# Nanobody substitutions at a surface of the probable cyclase otaY

A phenylalanine projects from a helix of otaY, a probable cyclase from Aspergillus carbonarius, amid hydrophobic side chains bordered by charged and polar ones. A nanobody (VHH) was varied against this site. All structures and binding outcomes described here were computed, not measured.

Target sequence: MTTPTPTTLKHHATTILTTLVNDRQTAAIEHLLHPTITLKHNDLPAMSKSELIAFWPEVLAQSPHFRVQIRDVIAEGNKVWVYSRVEGRLGEGVMDDFHMMVFDEEGLVVRSTGVQRVVEGEM

Starting nanobody sequence: EVQLVESGGGLVQPGRSLTLSCAASGFTISTFELGWYRQAPGKQRELVAAIFRSGTTYADSVKGRFTISRDNAKNSIYLQMNSLRPEDTALYYCAAKDIVSAYDTYWGQGTQVTVSS

Backbone model:
Amino acid sequence: MTTPTPTTLKHHATTILTTLVNDRQTAAIEHLLHPTITLKHNDLPAMSKSELIAFWPEVLAQSPHFRVQIRDVIAEGNKVWVYSRVEGRLGEGVMDDFHMMVFDEEGLVVRSTGVQRVVEGEM
Amino acid sequence: EVQLVESGGGLVQPGRSLTLSCAASGFTISTFELGWYRQAPGKQRELVAAIFRSGTTYADSVKGRFTISRDNAKNSIYLQMNSLRPEDTALYYCAAKDIVSAYDTYWGQGTQVTVSS
């Protein structure tokens, strides 16, 4: 059994974000998510894997200019923290975005927690 | 242009029913958390009901009497208010919060509900 390295986990975490937002290919990251994953973003109730897969295409359809830029990534043990800059959701607002992802021994995400804050000039 | 427009308020007798509507434009409601809030004179605005995907939340004071629902095809949400009481008298607001944005709570102008004998 091959234990994922910190470099591998960083790659999984950033690939999930850029594939969802920049590449706009929701199904392409499905295999990186544990079936029982819990996803918590901002103040909203936690979301399951099936809810995310059904939900995200609607977000993309409404947000043709949605983009994420990875700014920094830190891994410790089975946890990865990603700092990114996000723009283009509905207006011209730019946000700092932080995600913490917890991985299992197979390199699948079992928990993801995200928060954002507006970076000046909220639309 | 994001906009929320409430309607359906009015004067009704205690024990009667009323349905509030909120029509959204400038965004698709399916990616937002939607809710109804109310504010009585001299009180703080309070959550009445919220809906996000399959989940709903209700204030204790309205559980069993009020029902929030959504119609994605009409880009609208509703509040069915049954067994109305004088204490339900308030200005009712529709609100929408974008889960992929930290600050995008949008508010309607409000519709007045008055319950009096």

Numbering is sequential along each chain and follows no antibody scheme. Residues belong to the nanobody unless identified as the target's. In the starting model, T31 of CDR1, R53 of CDR2 and I99 of CDR3 converged on that phenylalanine, target F55. Each variant was made from the best design so far, called the template.

## 1. S54->F/I99->Y

S54->F/I99->Y was predicted to strengthen binding slightly and became the template. S54 in CDR2 had no stable partner, whereas F54 lay against target M47 and E51. Y99 kept the isoleucine's contacts with target L44 and F55, reached target H41 and M47, and hydrogen-bonded to the target L39 backbone. Its own backbone bonded to target H41. Salt bridges also formed from R53 to target E58 and from K97 to target D43. The rings probably covered more nonpolar surface, although neither was tested alone.

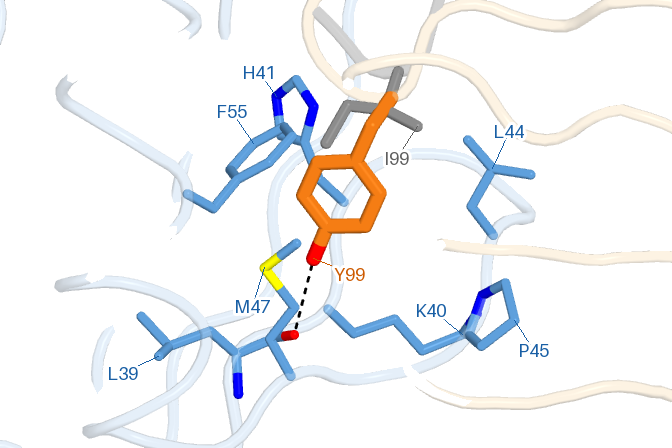
I99->Y is shown with the old side chain in gray, the new one in orange, and target residues including L39, H41, L44, M47 and F55 in blue. The close-ups each come from a single predicted structure, whose polar contacts are dashed; the description keeps to bonds found in a majority of the models.

## 2. R53->S/F54->G/Y103->P

Slightly weaker binding was predicted for R53->S/F54->G/Y103->P, and the template was kept. S53 and G54 only grazed target E51, giving up the salt bridge to target E58 and contacts with target F55 and M47. In CDR3, Y103 had touched target V118 and hydrogen-bonded to the target G93 backbone, whereas proline merely brushed the surface. New backbone hydrogen bonds from V100 and S101 may have partly offset the loss of the large side chains.

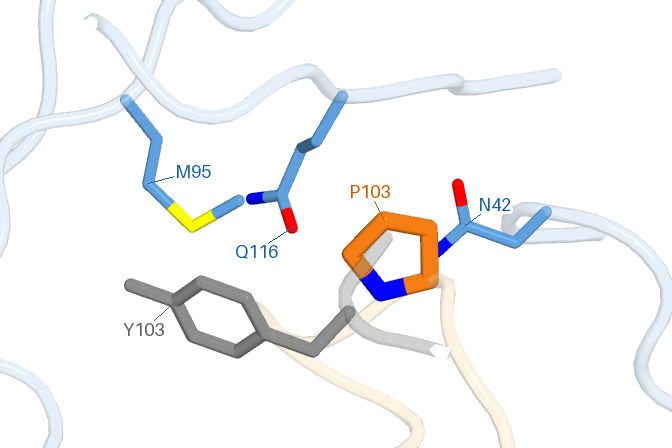
Y103->P is shown near target N42, M95 and Q116, with the old binder superimposed on the new pose.

## 3. T31->I/Y99->R/Y103->G

T31->I/Y99->R/Y103->G was predicted to weaken binding greatly and was discarded. I31 still rested on the helix but, lacking a hydroxyl, lost the hydrogen bonds to target Q62 and R89. R99 engaged target L44 and P45 without the tyrosine's reach to target H41, M47 and F55. G103 made almost no contact, and the K97 salt bridge disappeared. Polar and hydrophobic losses probably combined, in unknown proportions.

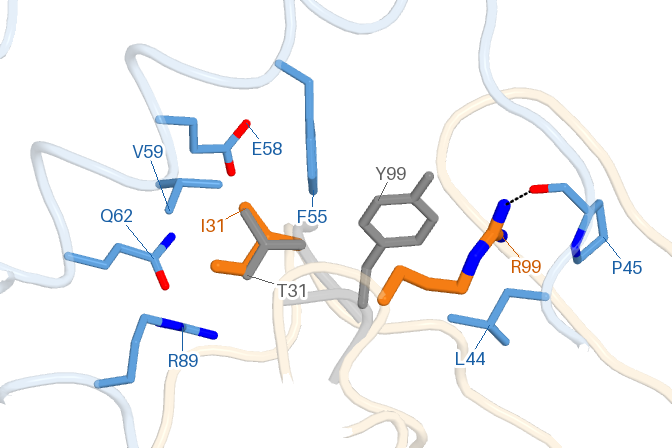
T31->I and Y99->R are shown with target L44, P45, F55, Q62 and R89.

## 4. E33->Y/F52->Y/K97->R

With E33->Y/F52->Y/K97->R, predicted binding strengthened, and the variant became the template. Y33 in CDR1 retained the glutamate's contact with target L44 and added target P45, while residue 52 in CDR2 shifted from target M47 to P45. R97 in CDR3 preserved the lysine's salt bridge to target D43 and contact with target L44. Y99 exchanged its hydrogen bond to the target L39 backbone for one to the target P45 backbone. An aromatic ring plausibly suited this leucine-proline stretch better than a carboxylate, but the gain belonged to the whole set.

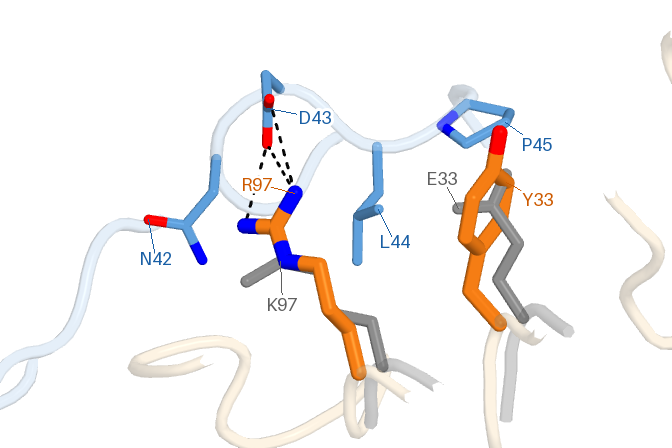
K97->R and E33->Y are shown beside target N42, D43, L44 and P45.

## 5. T31->I/F54->G

The variant T31->I/F54->G was predicted to weaken binding and was not carried forward. I31 kept only target F55 and V59 as partners, again forfeiting the threonine's hydrogen bonds. G54 lost the ring's contacts with target M47, E51 and F55, and the R53 salt bridge moved from target E58 to E51. Because F54->G had accompanied only a slight decline in variant 2, the missing hydroxyl probably contributed here.

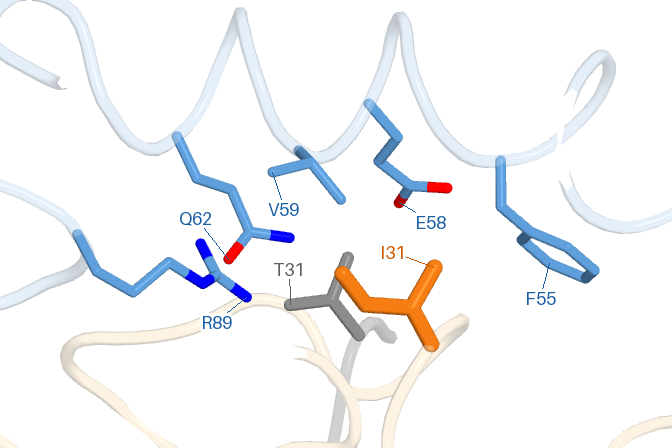
T31->I is shown with target F55, E58, V59, Q62 and R89.

## 6. F54->H/Y99->M

Predicted binding weakened with F54->H/Y99->M, leaving the template unchanged. The more polar H54 touched target E51 but no longer target M47 or F55. M99 retained the backbone hydrogen bond to target H41 and contacts with target L44 and F55, but lost the side-chain interactions with target H41, P45 and M47. Neither position now covered that methionine, which may have been part of the cost.

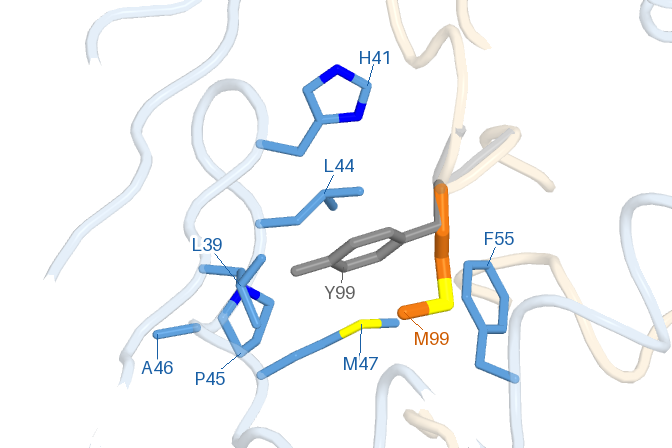
Y99->M is shown among target H41, L44, P45, M47 and F55.

## 7. S101->N/A102->P

The CDR3 substitutions S101->N/A102->P were predicted to strengthen binding, and both entered the template. N101 touched target M95, as the serine had. Where A102 had met only target N42, P102 also lay against target H41 and L44, and neighbouring Y103 gained target Q116. The proline ring may have filled space while stiffening CDR3, although its effect was not separated from the asparagine's.

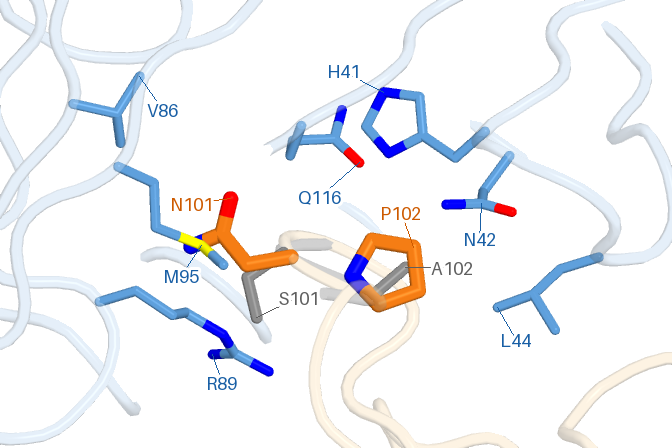
A102->P and S101->N are shown with target H41, N42, L44, M95 and Q116.

## 8. N101->F/Y103->G

N101->F/Y103->G weakened predicted binding and was set aside. F101 extended beyond target M95 to target F66, V86, R89 and Q116. G103, however, surrendered the tyrosine's hold along the target strand from Q116 to V118. F32 also lost target L90, and V100 lost target F66. The new ring's broad contact apparently did not compensate, and it may have competed with V100 for space.

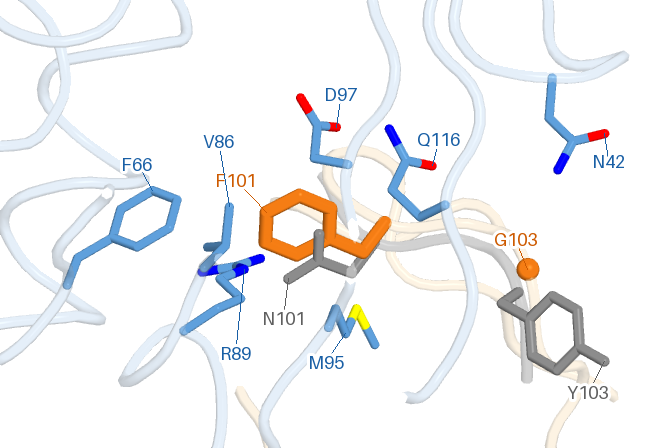
N101->F and Y103->G are shown with target N42, F66, V86, R89, M95 and Q116.

## 9. Y52->V/N101->Y/Y103->V

The prediction for Y52->V/N101->Y/Y103->V was weaker binding, so the template stood. V52 no longer reached target P45, and V103 retained target Q116 but not target R117 or V118. Y101 met the same residues as F101 had, and V100 again lost target F66. The valines were probably too short to replace the tyrosines, though a cost from bulk at position 101 could not be excluded.

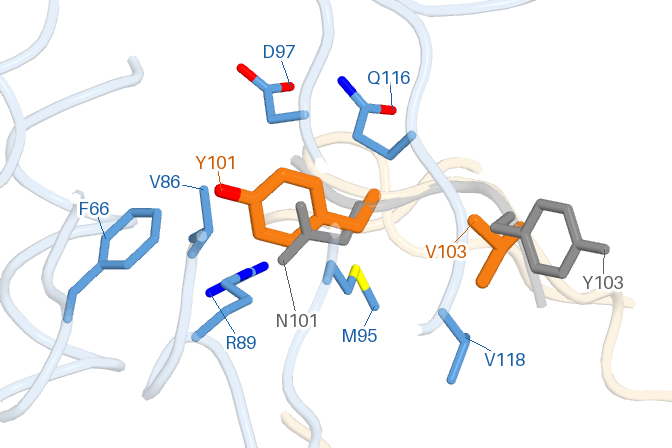
N101->Y and Y103->V are shown with target F66, R89, M95, Q116 and V118.

## 10. R53->S/Y99->L

R53->S/Y99->L left predicted binding essentially unchanged and was not adopted. S53 lost the salt bridge to target E58 and the hydrogen bond to the target A54 backbone. L99 gave up target L44 and P45, but kept its backbone bond to target H41 and contacts with target M47 and F55. Elsewhere, R97 gained a hydrogen bond to target N42, N101 reached target Q116, and Y106 met target M123. These gains may have balanced the losses, or a hydrophobic residue spanning target M47 and F55 may have sufficed at position 99.

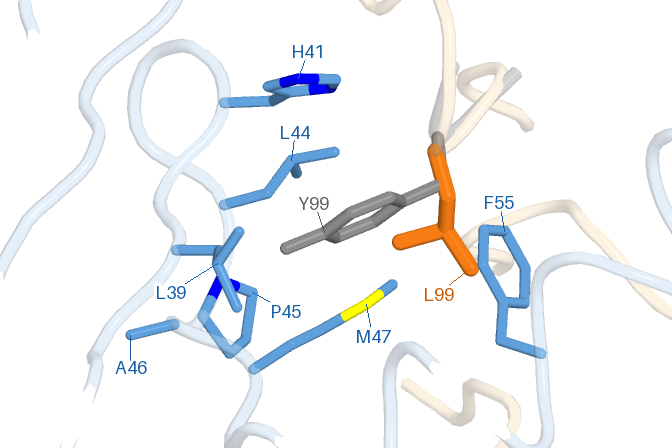
Y99->L is shown among target H41, L44, P45, M47 and F55.

## 11. G26->Y/R53->A

No appreciable change in binding was predicted for G26->Y/R53->A, and the template was retained. Position 26 in CDR1 had no lasting target contact as either glycine or tyrosine. A53 still touched target F55 without the arginine's polar links to target A54 and E58. Together with variant 10, this suggested that those links added little, perhaps because water competed for them.

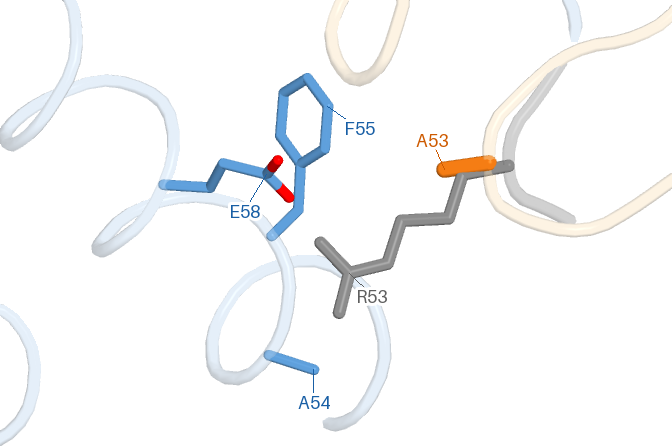
R53->A is shown beside target A54, F55 and E58.

## 12. T28->L/Y52->Q

T28->L/Y52->Q was predicted to weaken binding and was dropped. In CDR1, L28 rested against target Q62 as the threonine had, whereas Q52 scarcely reached target P45. F54 lost target M47, and V100 lost target F55 and its backbone bond to target H41. As in variant 9, removing the ring at position 52 may have loosened the fit, although the leucine could also have contributed.

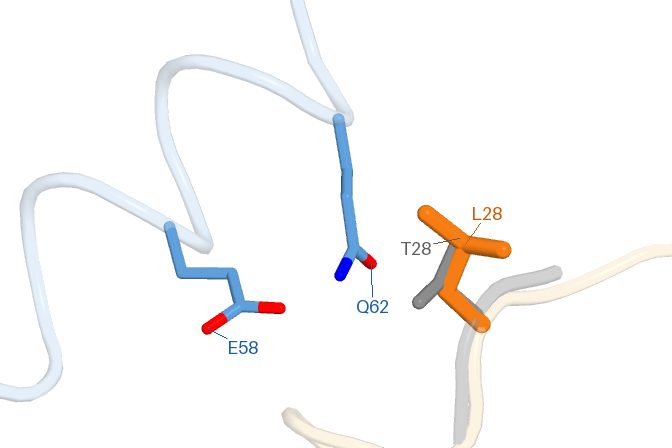
T28->L is shown near target E58 and Q62.

## 13. N101->Y/P102->H

Binding was expected to weaken with N101->Y/P102->H, which did not replace the template. Y101 kept target M95 and added target R89. H102 hydrogen-bonded to target N42 and, through its backbone, to target Q116, but lacked the proline's contacts with target H41 and L44. V100 lost its backbone bond to target H41, and Y103 lost target Q116. The new polar contacts seemingly failed to offset the missing proline, the added bulk at position 101, or both.

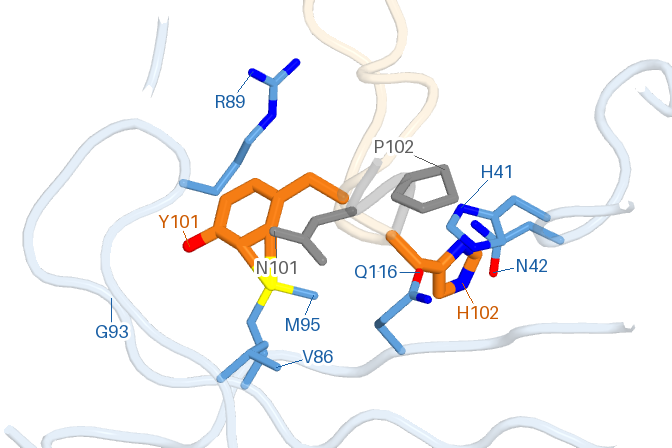
P102->H and N101->Y are shown with target H41, N42, R89, M95 and Q116.

## 14. T31->L/Y103->I

For T31->L/Y103->I, binding was predicted to weaken sharply, and the template was kept. L31 covered the same helical residues as the threonine but could not hydrogen-bond to target Q62 or R89. Adjacent S30 lost its bonds to target E58 and Q62, although T28 gained one to the latter. I103 retained target R117 and V118 while trading target Q116 for M95. Disruption of the CDR1 polar network seemed the likelier cause, though position 31 was never changed alone.

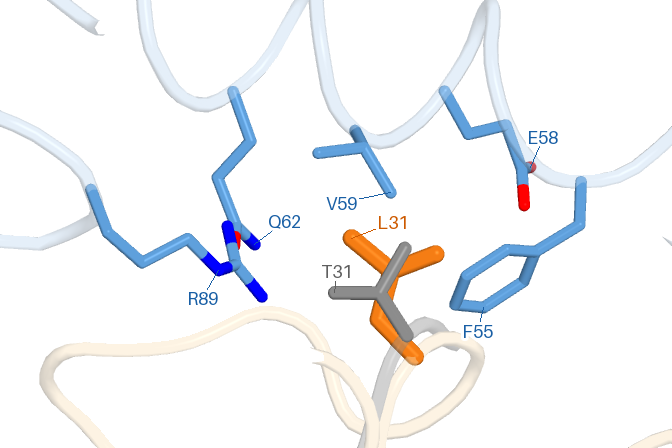
T31->L is shown with target F55, E58, V59, Q62 and R89.

## Resulting design and site preferences

Variant 7 was the best overall. It carried E33->Y/F52->Y/S54->F/K97->R/I99->Y/S101->N/A102->P and was predicted to bind far more strongly than the starting nanobody, with a confidently modelled interface.

Final nanobody sequence: EVQLVESGGGLVQPGRSLTLSCAASGFTISTFYLGWYRQAPGKQRELVAAIYRFGTTYADSVKGRFTISRDNAKNSIYLQMNSLRPEDTALYYCAARDYVNPYDTYWGQGTQVTVSS

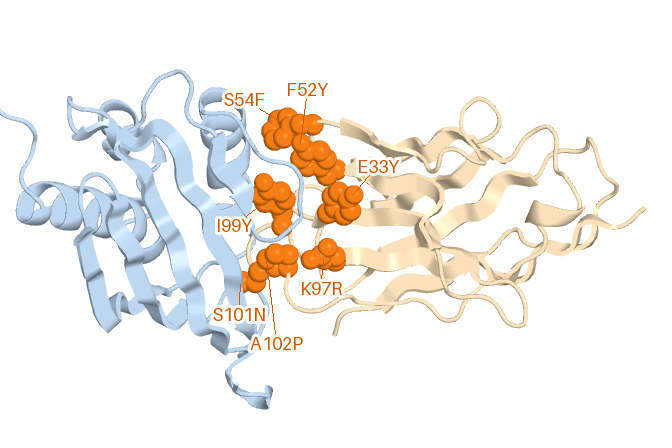
The final complex is shown with the target in pale blue, the nanobody in pale orange and the substituted side chains as orange spheres.

The predictions favored a hydrophobic centre with specific polar anchors. Threonine at position 31 both fitted against the target helix and hydrogen-bonded to target Q62 and R89. F54 and a large hydrophobic residue at position 99, tyrosine or possibly leucine, covered target M47 and F55, while V100 reached target W56, V59 and F66. Tyrosines at positions 33 and 52 and proline at 102 suited the target segment from H41 to P45, and Y103 lay along the target strand from Q116 to V118. R97 and D98 complemented the charges of target D43 and R89, whereas the charge at position 53 appeared dispensable.

The predictions disfavored variants with isoleucine or leucine at position 31, an aromatic ring at 101, histidine in place of P102, or smaller or more polar replacements for the rings at 52, 54 and 103. Because every variant combined substitutions, these preferences for single positions remained inferences.